# A nanobody against a helix and a strand edge

Gripping a helix and a neighbouring strand poses two chemical problems: the strand edge offers backbone hydrogen bonds that demand precise alignment, while the helix mixes greasy and polar side chains. Here the target is a bacterial hydrogenase nickel incorporation protein, and the binder is a nanobody. Every structure and effect below is computed, and none comes from a binding measurement.

Target: MHEASLMDSLMFAINQSARAHGAKRVKWVRVRIGAHCHLSAAHLQHHYDEAAAGTVAEGAQLEIIQDDNETSPHADIVVLDSLEIETD

Starting binder: EVQLVESGGGLVQAGGSLRLSCVASGIIVEDALLAWYRQPPGNERDWVATISRVLIAYADSVKGRFTVSRDNAKNTLYLQMNSLEPEDTATYYCWDYKFDIWGQGTLVTVSS

Structure prediction before any mutation:
């Protein structure tokens, strides 16, 4: 069974959220990385920059929040927290 | 053969709650990128929420009111909808990214 990659999941969600707001461009993306994710902010940023190229999210600022709460129901995943968009 | 079957829709008063189910076969829900969409009467199909093994995301219009989840033992995707508003009235669909397969939809009507 093919698993969705984090970047596939994230880019899909960003694109859907941008479309829901009628966005021409995404300026900011905020993500929360769960405490049990073995994923550094630097590695996420690098893969994001590659995946966003040519999309409405190209060049968007990526704000990465490390969530240290090990008992959170989201400790094992990444949450797309919010976007800032341009509509015009 | 991949199939998705939604259920749990109905008529509900504003402020009420419903839980939708999407039972999957032919895919493993735990490993899939799945989404809920909704189509209000006379409108385009709008994205509601996404879940995968590694990510959850919600449309801004439903954040804080809707919760997507899954029960891997039952191979089922859920949408818990709280604090329903009349603008939540729509046919709700589950969708699988990999195979581009839709369920038949379940109608939710929210009256004021």
């Amino acid at each position: 069974m093919h698993e969705a990659s984090l970047m596939d999941s994230l880019m899909f969600a960003i694109n859907q959220s941008a479309r829901a707001h009628g966005a021409k461009r995404v300026k900011w993306v905020r993500v929360r990385i769960g405490a049990h994710c073995h994923l550094s902010a630097a590695h996420l940023q690098h893969h994001y920059d590659e995946a966003a190229a040519g999309t409405v999210a190209e060049g968007a600022q990526l704000e990465i929040i490390q969530d240290d709460n090990e008992t959170s129901p989201h400790a094992d995943i990444v949450v797309l927290d919010s976007l800032e968009i341009e509509t015009d | 053969e991949v199939q998705l079957v939604e259920s749990g829709g109905g008529l509900v008063q504003a402020g009420g709650s419903l839980r939708l189910s999407c039972v999957a076969s032919g895919i493993i829900v735990e490993d899939a990128l799945l989404a809920w969409y909704r189509q209000p009467p006379g409108n385009e199909r709008d994205w509601v929420a996404t879940i995968s093994r590694v990510l959850i995301a919600y449309a801004d219009s439903v954040k804080g009111r809707f919760t997507v989840s899954r029960d891997n033992a039952k191979n089922t995707l859920y949408l818990q909808m709280n604090s329903l508003e009349p603008e939540d009235t729509a046919t709700y669909y589950c969708w699988d990214y990999k195979f581009d397969i839709w369920g038949q939809g379940t109608l939710v009507t929210v009256s004021s």

Numbering runs sequentially along each chain rather than following an antibody scheme. Initially, the binder's CDR2 loop pairs with target strand residues V78 and L80, while side chains from all three CDR loops and the framework meet the target helix around S9, F12 and Q16. Each round mutates the template, meaning the best binder so far, and is judged against it.

## Round 1

Problem: Binder L33, in CDR1, packs against target S9 and F12, and S52, in CDR2, hydrogen-bonds to S9. Does L33K+S52M help or harm predicted binding?

Solution: It harms it greatly. K33 touches only F12, M52 rests against S9 and F12 without the hydrogen bond, and the pose shifts, breaking binder D60's bond to target H21. Either the added charge or the loss of the small hydroxyl side chain could be responsible.

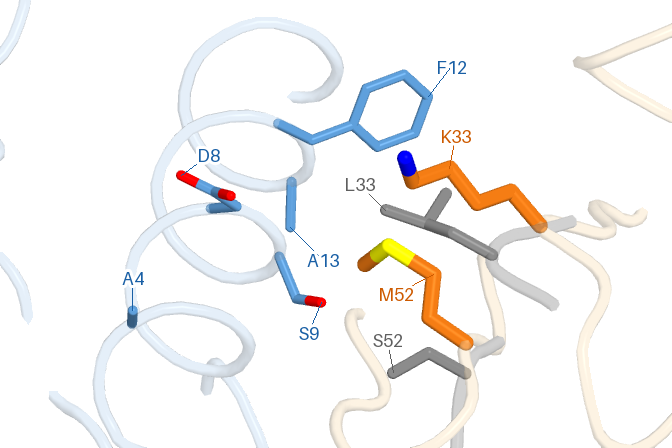
L33K+S52M near target S9 and F12, with old side chains gray, new ones orange and target residues blue. Each close-up shows one of several predicted models, with close polar atoms joined by dashes; the text counts only contacts that most of the models share.

## Round 2

Problem: Binder G26, in CDR1, has no steady target contact. V54, in CDR2, touches target L6 and pairs with the V78 backbone. How does G26L+V54I look for predicted binding?

Solution: Promising: it improves, and both mutations enter the template. I54 keeps the same partners and L26 stays off the interface, so the contacts do not explain the gain.

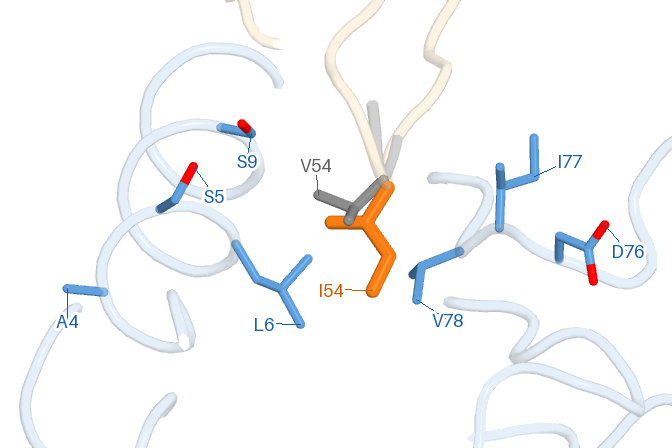
V54I near target L6 and V78.

## Round 3

Problem: Binder L33 touches target S9 and F12, I54 touches L6, and CDR2's I56 touches I77. Is predicted binding weaker or stronger with L33I+I54L+I56L?

Solution: Stronger, and all three carry forward. I33 trades F12 for D8, L54 adds H2, and L56 adds H74, with the backbone pairing intact. Binder W47, R53 and Y97 also reach target A13, H2 and D8, respectively. These swaps change only branching, so a better fit of shapes is likely, though no single one can be credited.

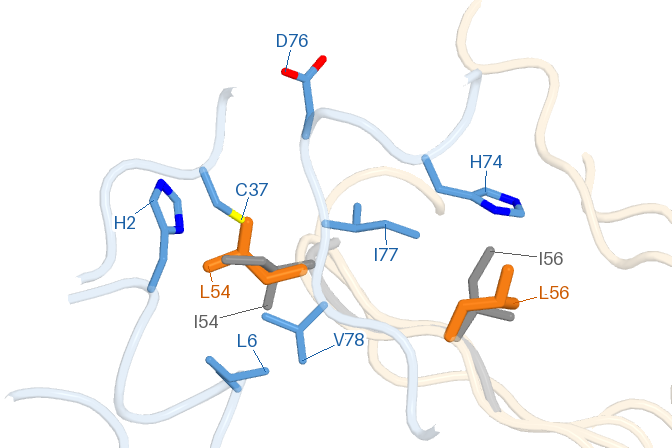
I54L+I56L near target H2, L6, H74 and I77.

## Round 4

Problem: Binder L54 contacts target H2 and L6, while W95, in CDR3, lies against F12. Is there a predicted binding penalty from L54T+W95F?

Solution: Yes. T54 touches M1 instead of H2, and F95 still meets F12. Binder A35 and Y37 gain packing, but R53 loses target H2 and Y97 loses D8. The smaller replacements may bury less hydrophobic surface.

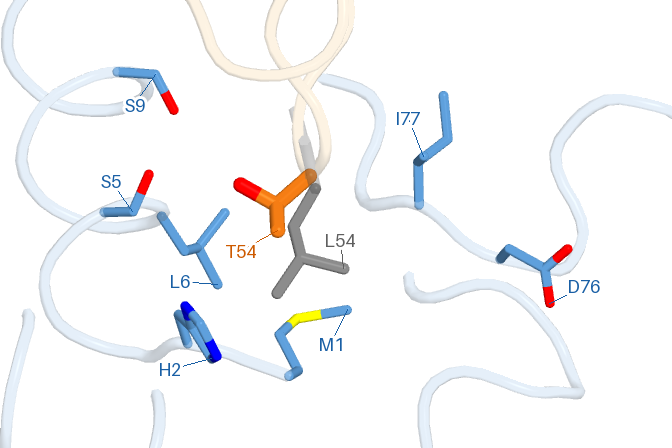
L54T near target M1, H2 and L6.

## Round 5

Problem: Binder R53, in CDR2, touches target H2. In CDR3, W95 and Y97 both meet F12, and Y97 also meets D8. Is predicted binding gained or reduced with R53S+W95M+Y97M?

Solution: Reduced. S53 only grazes the target, M95 scarcely reaches F12, and M97 keeps F12 but loses D8. Thinner coverage of H2 and F12 is a plausible cause.

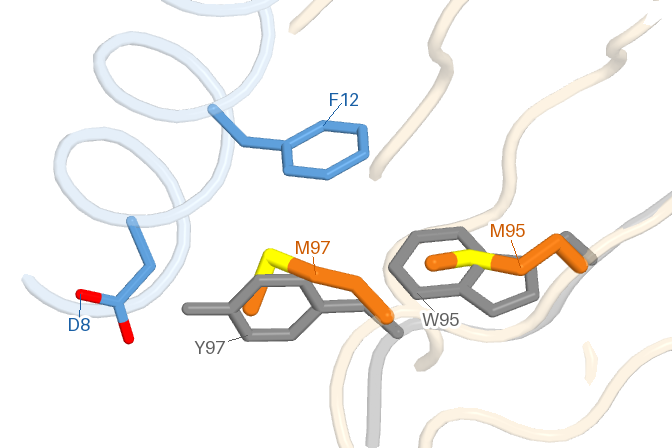
W95M+Y97M near target D8 and F12.

## Round 6

Problem: Binder L56 touches target H74 and I77 and pairs with the strand. Its CDR2 neighbour A57 sits against L80. Does L56V+A57I help or harm predicted binding?

Solution: It harms it severely, and no reliable pose emerges. Isoleucine may crowd L80, or valine may reach too little of the target, but without a trustworthy structure these remain guesses.

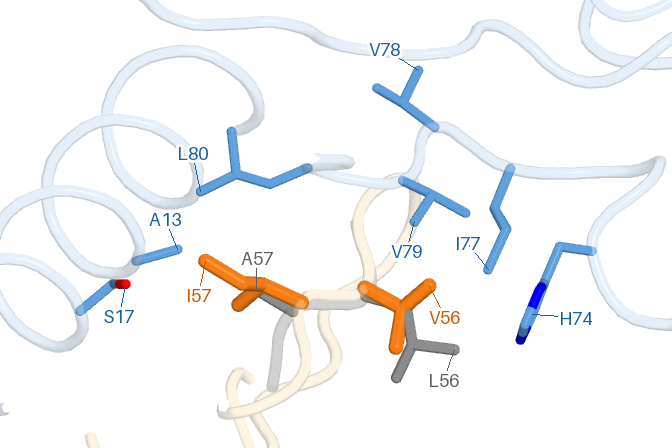
L56V+A57I near target H74, I77 and L80.

## Round 7

Problem: Along the target strand, binder L54 touches H2 and L6, L56 touches H74 and I77, and A57 touches L80. How does L54V+L56I+A57S look for predicted binding?

Solution: Very poor, with the binder's placement uncertain. V54 and I56 both allow a pose in the starting design, which casts suspicion on putting a polar serine against L80, although that change is not isolated.

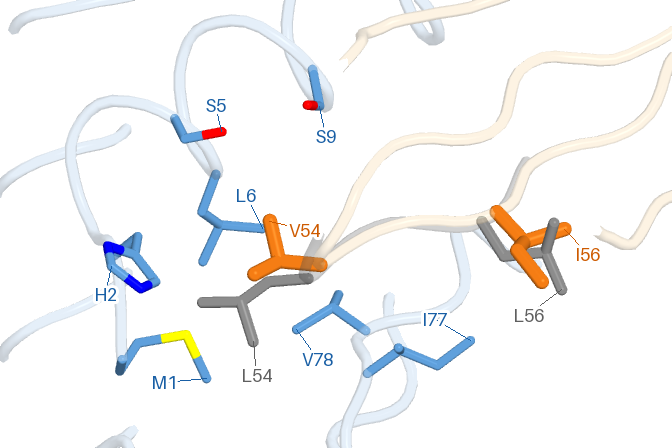
L54V+L56I near target H2, L6 and I77.

## Round 8

Problem: Binder L55, in CDR2, nestles among target L6, S9, L10 and V78. Is predicted binding weaker or stronger with L55I?

Solution: Much weaker. I55 keeps those partners, but binder R53 and L54 lose target H2, and W47 loses A13. Branching next to the backbone probably seats the loop less well, even though the side chain is equally large and greasy.

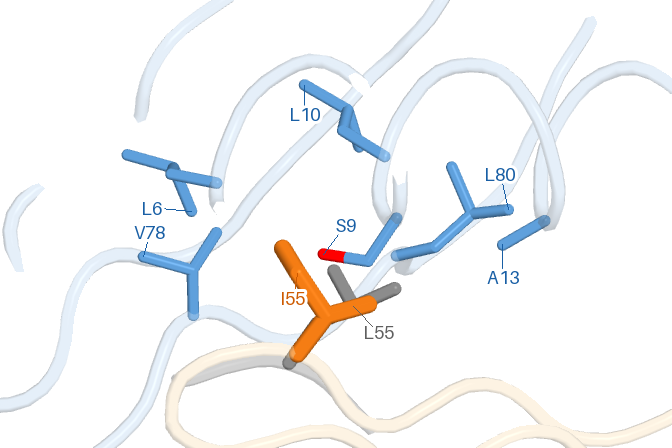
L55I among target L6, S9, L10 and V78.

## Round 9

Problem: Binder S52 hydrogen-bonds to target S9, and L56 contacts H74 and I77. Any predicted binding penalty from S52D+L56F?

Solution: Yes, a heavy one. D52 still bonds to S9 and now packs against it, while F56 keeps I77 and the backbone pairing but loses H74. Partly burying a charge may be costly, or the ring may fit poorly.

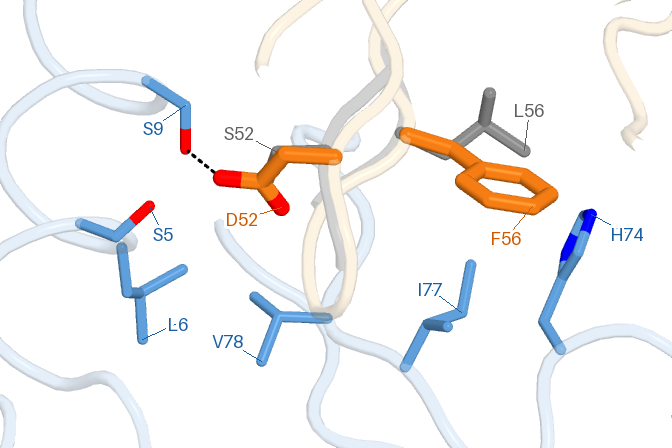
S52D+L56F near target S9, H74 and I77.

## Round 10

Problem: Binder L55 lies between target helix residues L6, S9 and L10 and strand residue V78. Is predicted binding gained or reduced with L55F?

Solution: Gained, and F55 joins the template. The ring keeps those partners and extends to A13 and L80, although binder L54 loses target L6. Phenylalanine appears to fill the hydrophobic groove between helix and strand more completely.

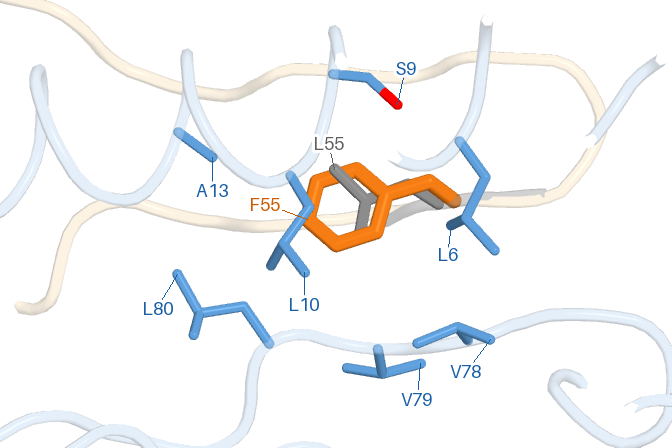
L55F among target L6, L10, A13, V78 and L80.

## Round 11

Problem: Binder I33 now touches target S5, D8 and S9, F55 fills the groove, and A57 meets L80. Does I33V+F55M+A57I help or harm predicted binding?

Solution: It harms it badly, leaving no dependable pose. Removing the ring and enlarging residue 57 are both plausible causes, and their effects cannot be separated.

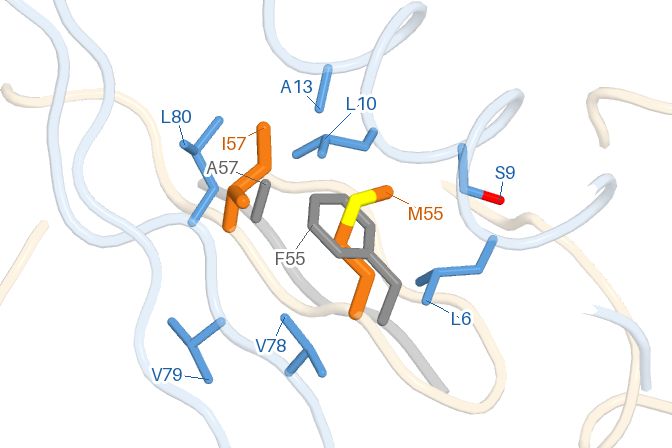
F55M+A57I near target L10, A13 and L80.

## Round 12

Problem: Binder F55 spans the groove from target L6 to L80, A57 touches L80, and Y97 touches D8 and F12. How does F55Q+A57W+Y97E look for predicted binding?

Solution: Very poor; the complex cannot be modelled with confidence. A polar amide in a greasy groove, a bulky ring beside L80 and an acid near D8 could each contribute.

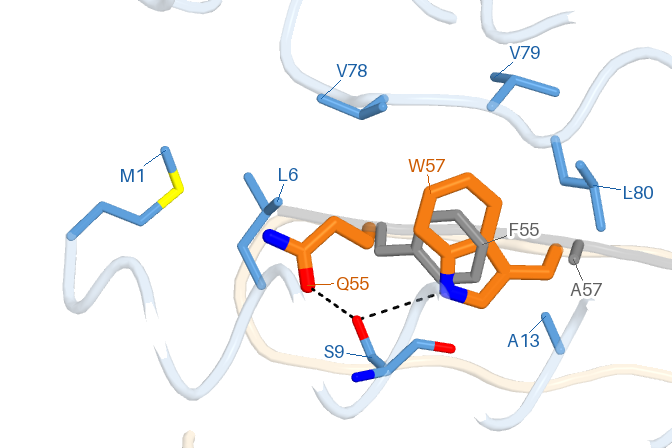
F55Q+A57W near target L6, A13, V78 and L80.

## Round 13

Problem: Binder S52 hydrogen-bonds to target S9, and R53 now bonds to H2 as well as packing against it. Is predicted binding weaker or stronger with S52G+R53T?

Solution: Weaker. G52 merely brushes S9, T53 has only faint contact with S5 and I77, and binder I33 loses target S5. The missing hydrogen bonds probably matter, as neither replacement supplies a substitute.

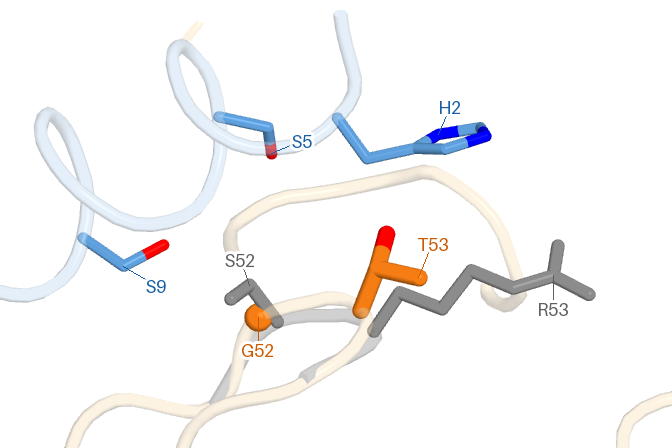
S52G+R53T near target H2, S5 and S9.

## Round 14

Problem: Binder F55 reaches across the groove to target A13 and L80, and L56 touches H74 and I77. Any predicted binding penalty from F55L+L56I?

Solution: Yes. L55 falls short of A13 and L80, I56 loses H74, and binder L54 loses target H2. Both mutations undo earlier changes, and the emptier groove likely explains at least part of the loss.

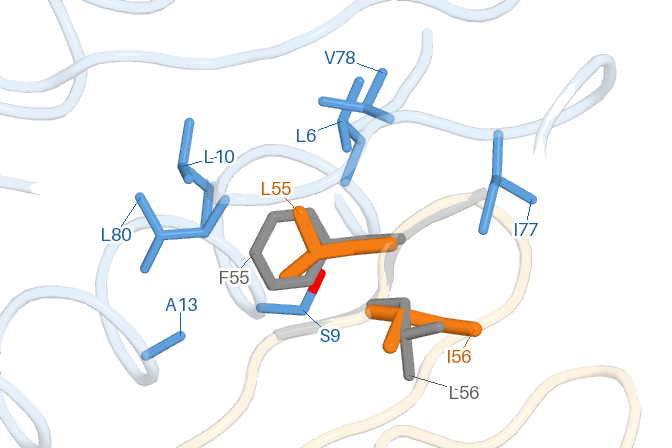
F55L+L56I near target A13, I77 and L80.

## Round 15

Problem: Binder I33 touches target S5, D8 and S9, L54 touches H2, and F55 occupies the groove. Is predicted binding gained or reduced with I33T+L54V+F55G?

Solution: Sharply reduced, with no convincing arrangement of the two proteins. All three mutations remove hydrophobic bulk, and glycine would presumably leave the groove empty.

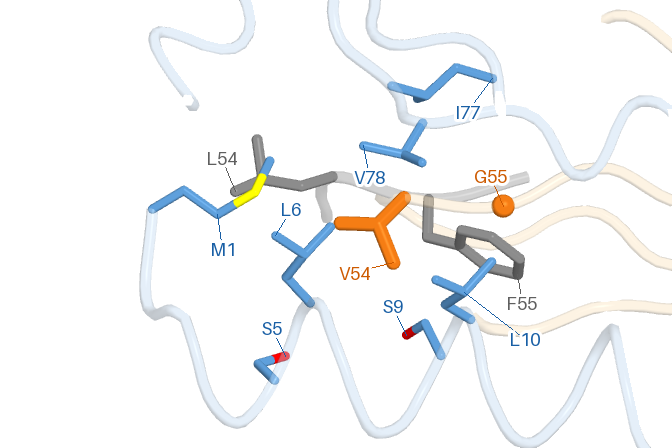
L54V+F55G near target L6, L10 and V78.

## Round 16

Problem: Binder F55's contacts include target A13 and L80, while Y97 meets D8 and F12. Does F55L+Y97H help or harm predicted binding?

Solution: It harms it. L55 again misses A13 and L80, and H97 keeps only F12. Binder L54 regains target L6, but I33 loses S5 and L56 loses H74. Round 10 suggests that giving up the phenylalanine is costly by itself.

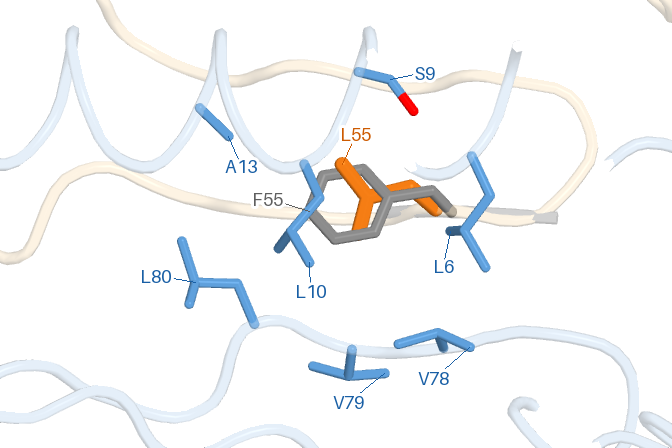
F55L among target L6, L10, A13 and L80.

## Round 17

Problem: Binder A57 rests its methyl group against target L80. How does A57L look for predicted binding?

Solution: Very poor: this mutation alone leaves the pose unresolved. There seems to be little room here for a larger side chain. That fits the earlier combinations containing isoleucine or tryptophan, while the serine variant hints that polarity is also unwelcome.

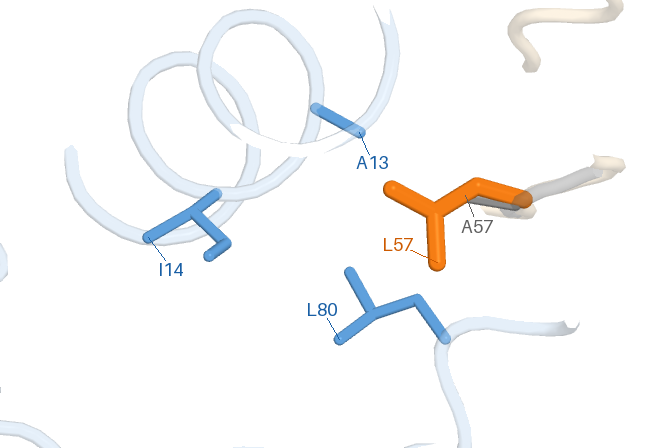
A57L laid onto the template's pose, near target A13, I14 and L80.

## Round 18

Problem: Binder Y97 contacts target D8 and F12. Is predicted binding weaker or stronger with Y97H alone?

Solution: Neither, really, and the template keeps Y97. H97 retains F12 and loses D8, so the D8 contact seems dispensable. This points to F55L as the main cost in round 16.

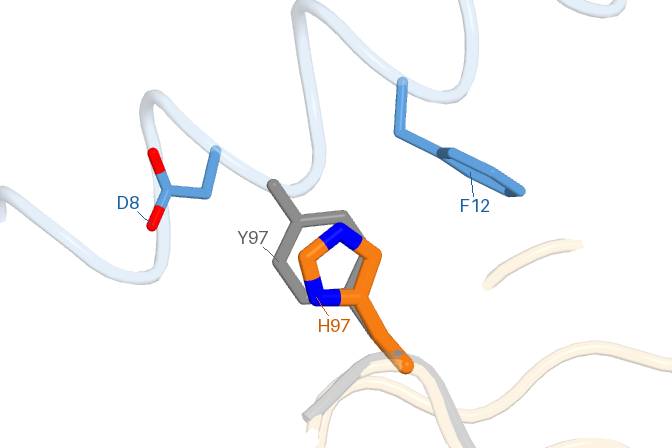
Y97H near target D8 and F12.

## Round 19

Problem: Binder Y97 presents an aromatic ring to target F12 and also touches D8. Any predicted binding penalty from Y97L?

Solution: None to speak of, and no bonus either, so Y97 stays. L97 still packs against F12, suggesting that this contact does not require a ring.

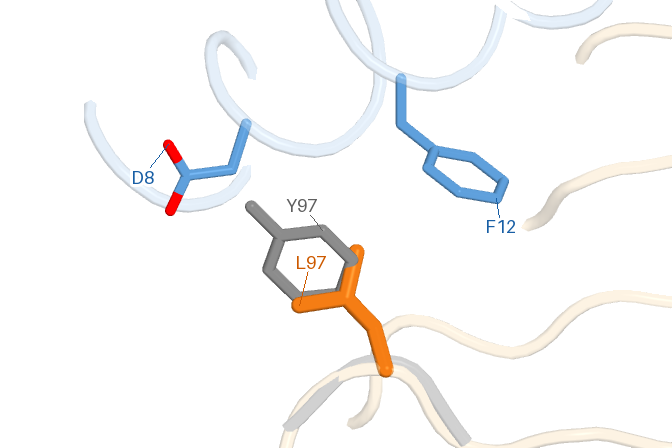
Y97L near target D8 and F12.

## What this target wants

The best design is the template from round 10. It carries G26L+L33I+V54L+L55F+I56L and is predicted to bind far better than the start, with a confidently modelled interface.

Final binder: EVQLVESGGGLVQAGGSLRLSCVASLIIVEDAILAWYRQPPGNERDWVATISRLFLAYADSVKGRFTVSRDNAKNTLYLQMNSLEPEDTATYYCWDYKFDIWGQGTLVTVSS

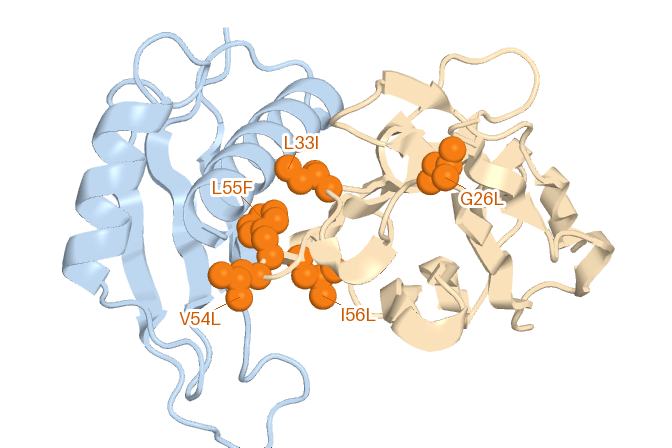
The whole final complex, with the target pale blue, the binder pale orange and side chains that differ from the start as orange spheres.

The predictions favor a CDR2 that pairs its backbone with target V78 and L80 through binder positions 54 and 56, while F55 fills the hydrophobic groove between helix and strand. Position 57 appears to need the small, nonpolar alanine. Leucines at 54 and 56 and isoleucine at 33 are favored as a set, whereas L26 has no demonstrated role.

Around this core, the predictions favor keeping binder S52 and R53 for hydrogen bonds to target S9 and H2, and W95 against F12, though none is tested alone. Position 97 accepts tyrosine, histidine or leucine. Binder Y37, W47, T50, D60 and K63 also hold the target, but go unmutated.

The clearest things to avoid, according to the predictions, are isoleucine or a return to leucine at 55, and extra bulk at 57. Charges at 33 or 52 and polar side chains at 55 or 57 also look risky, on the weaker evidence of combined mutations.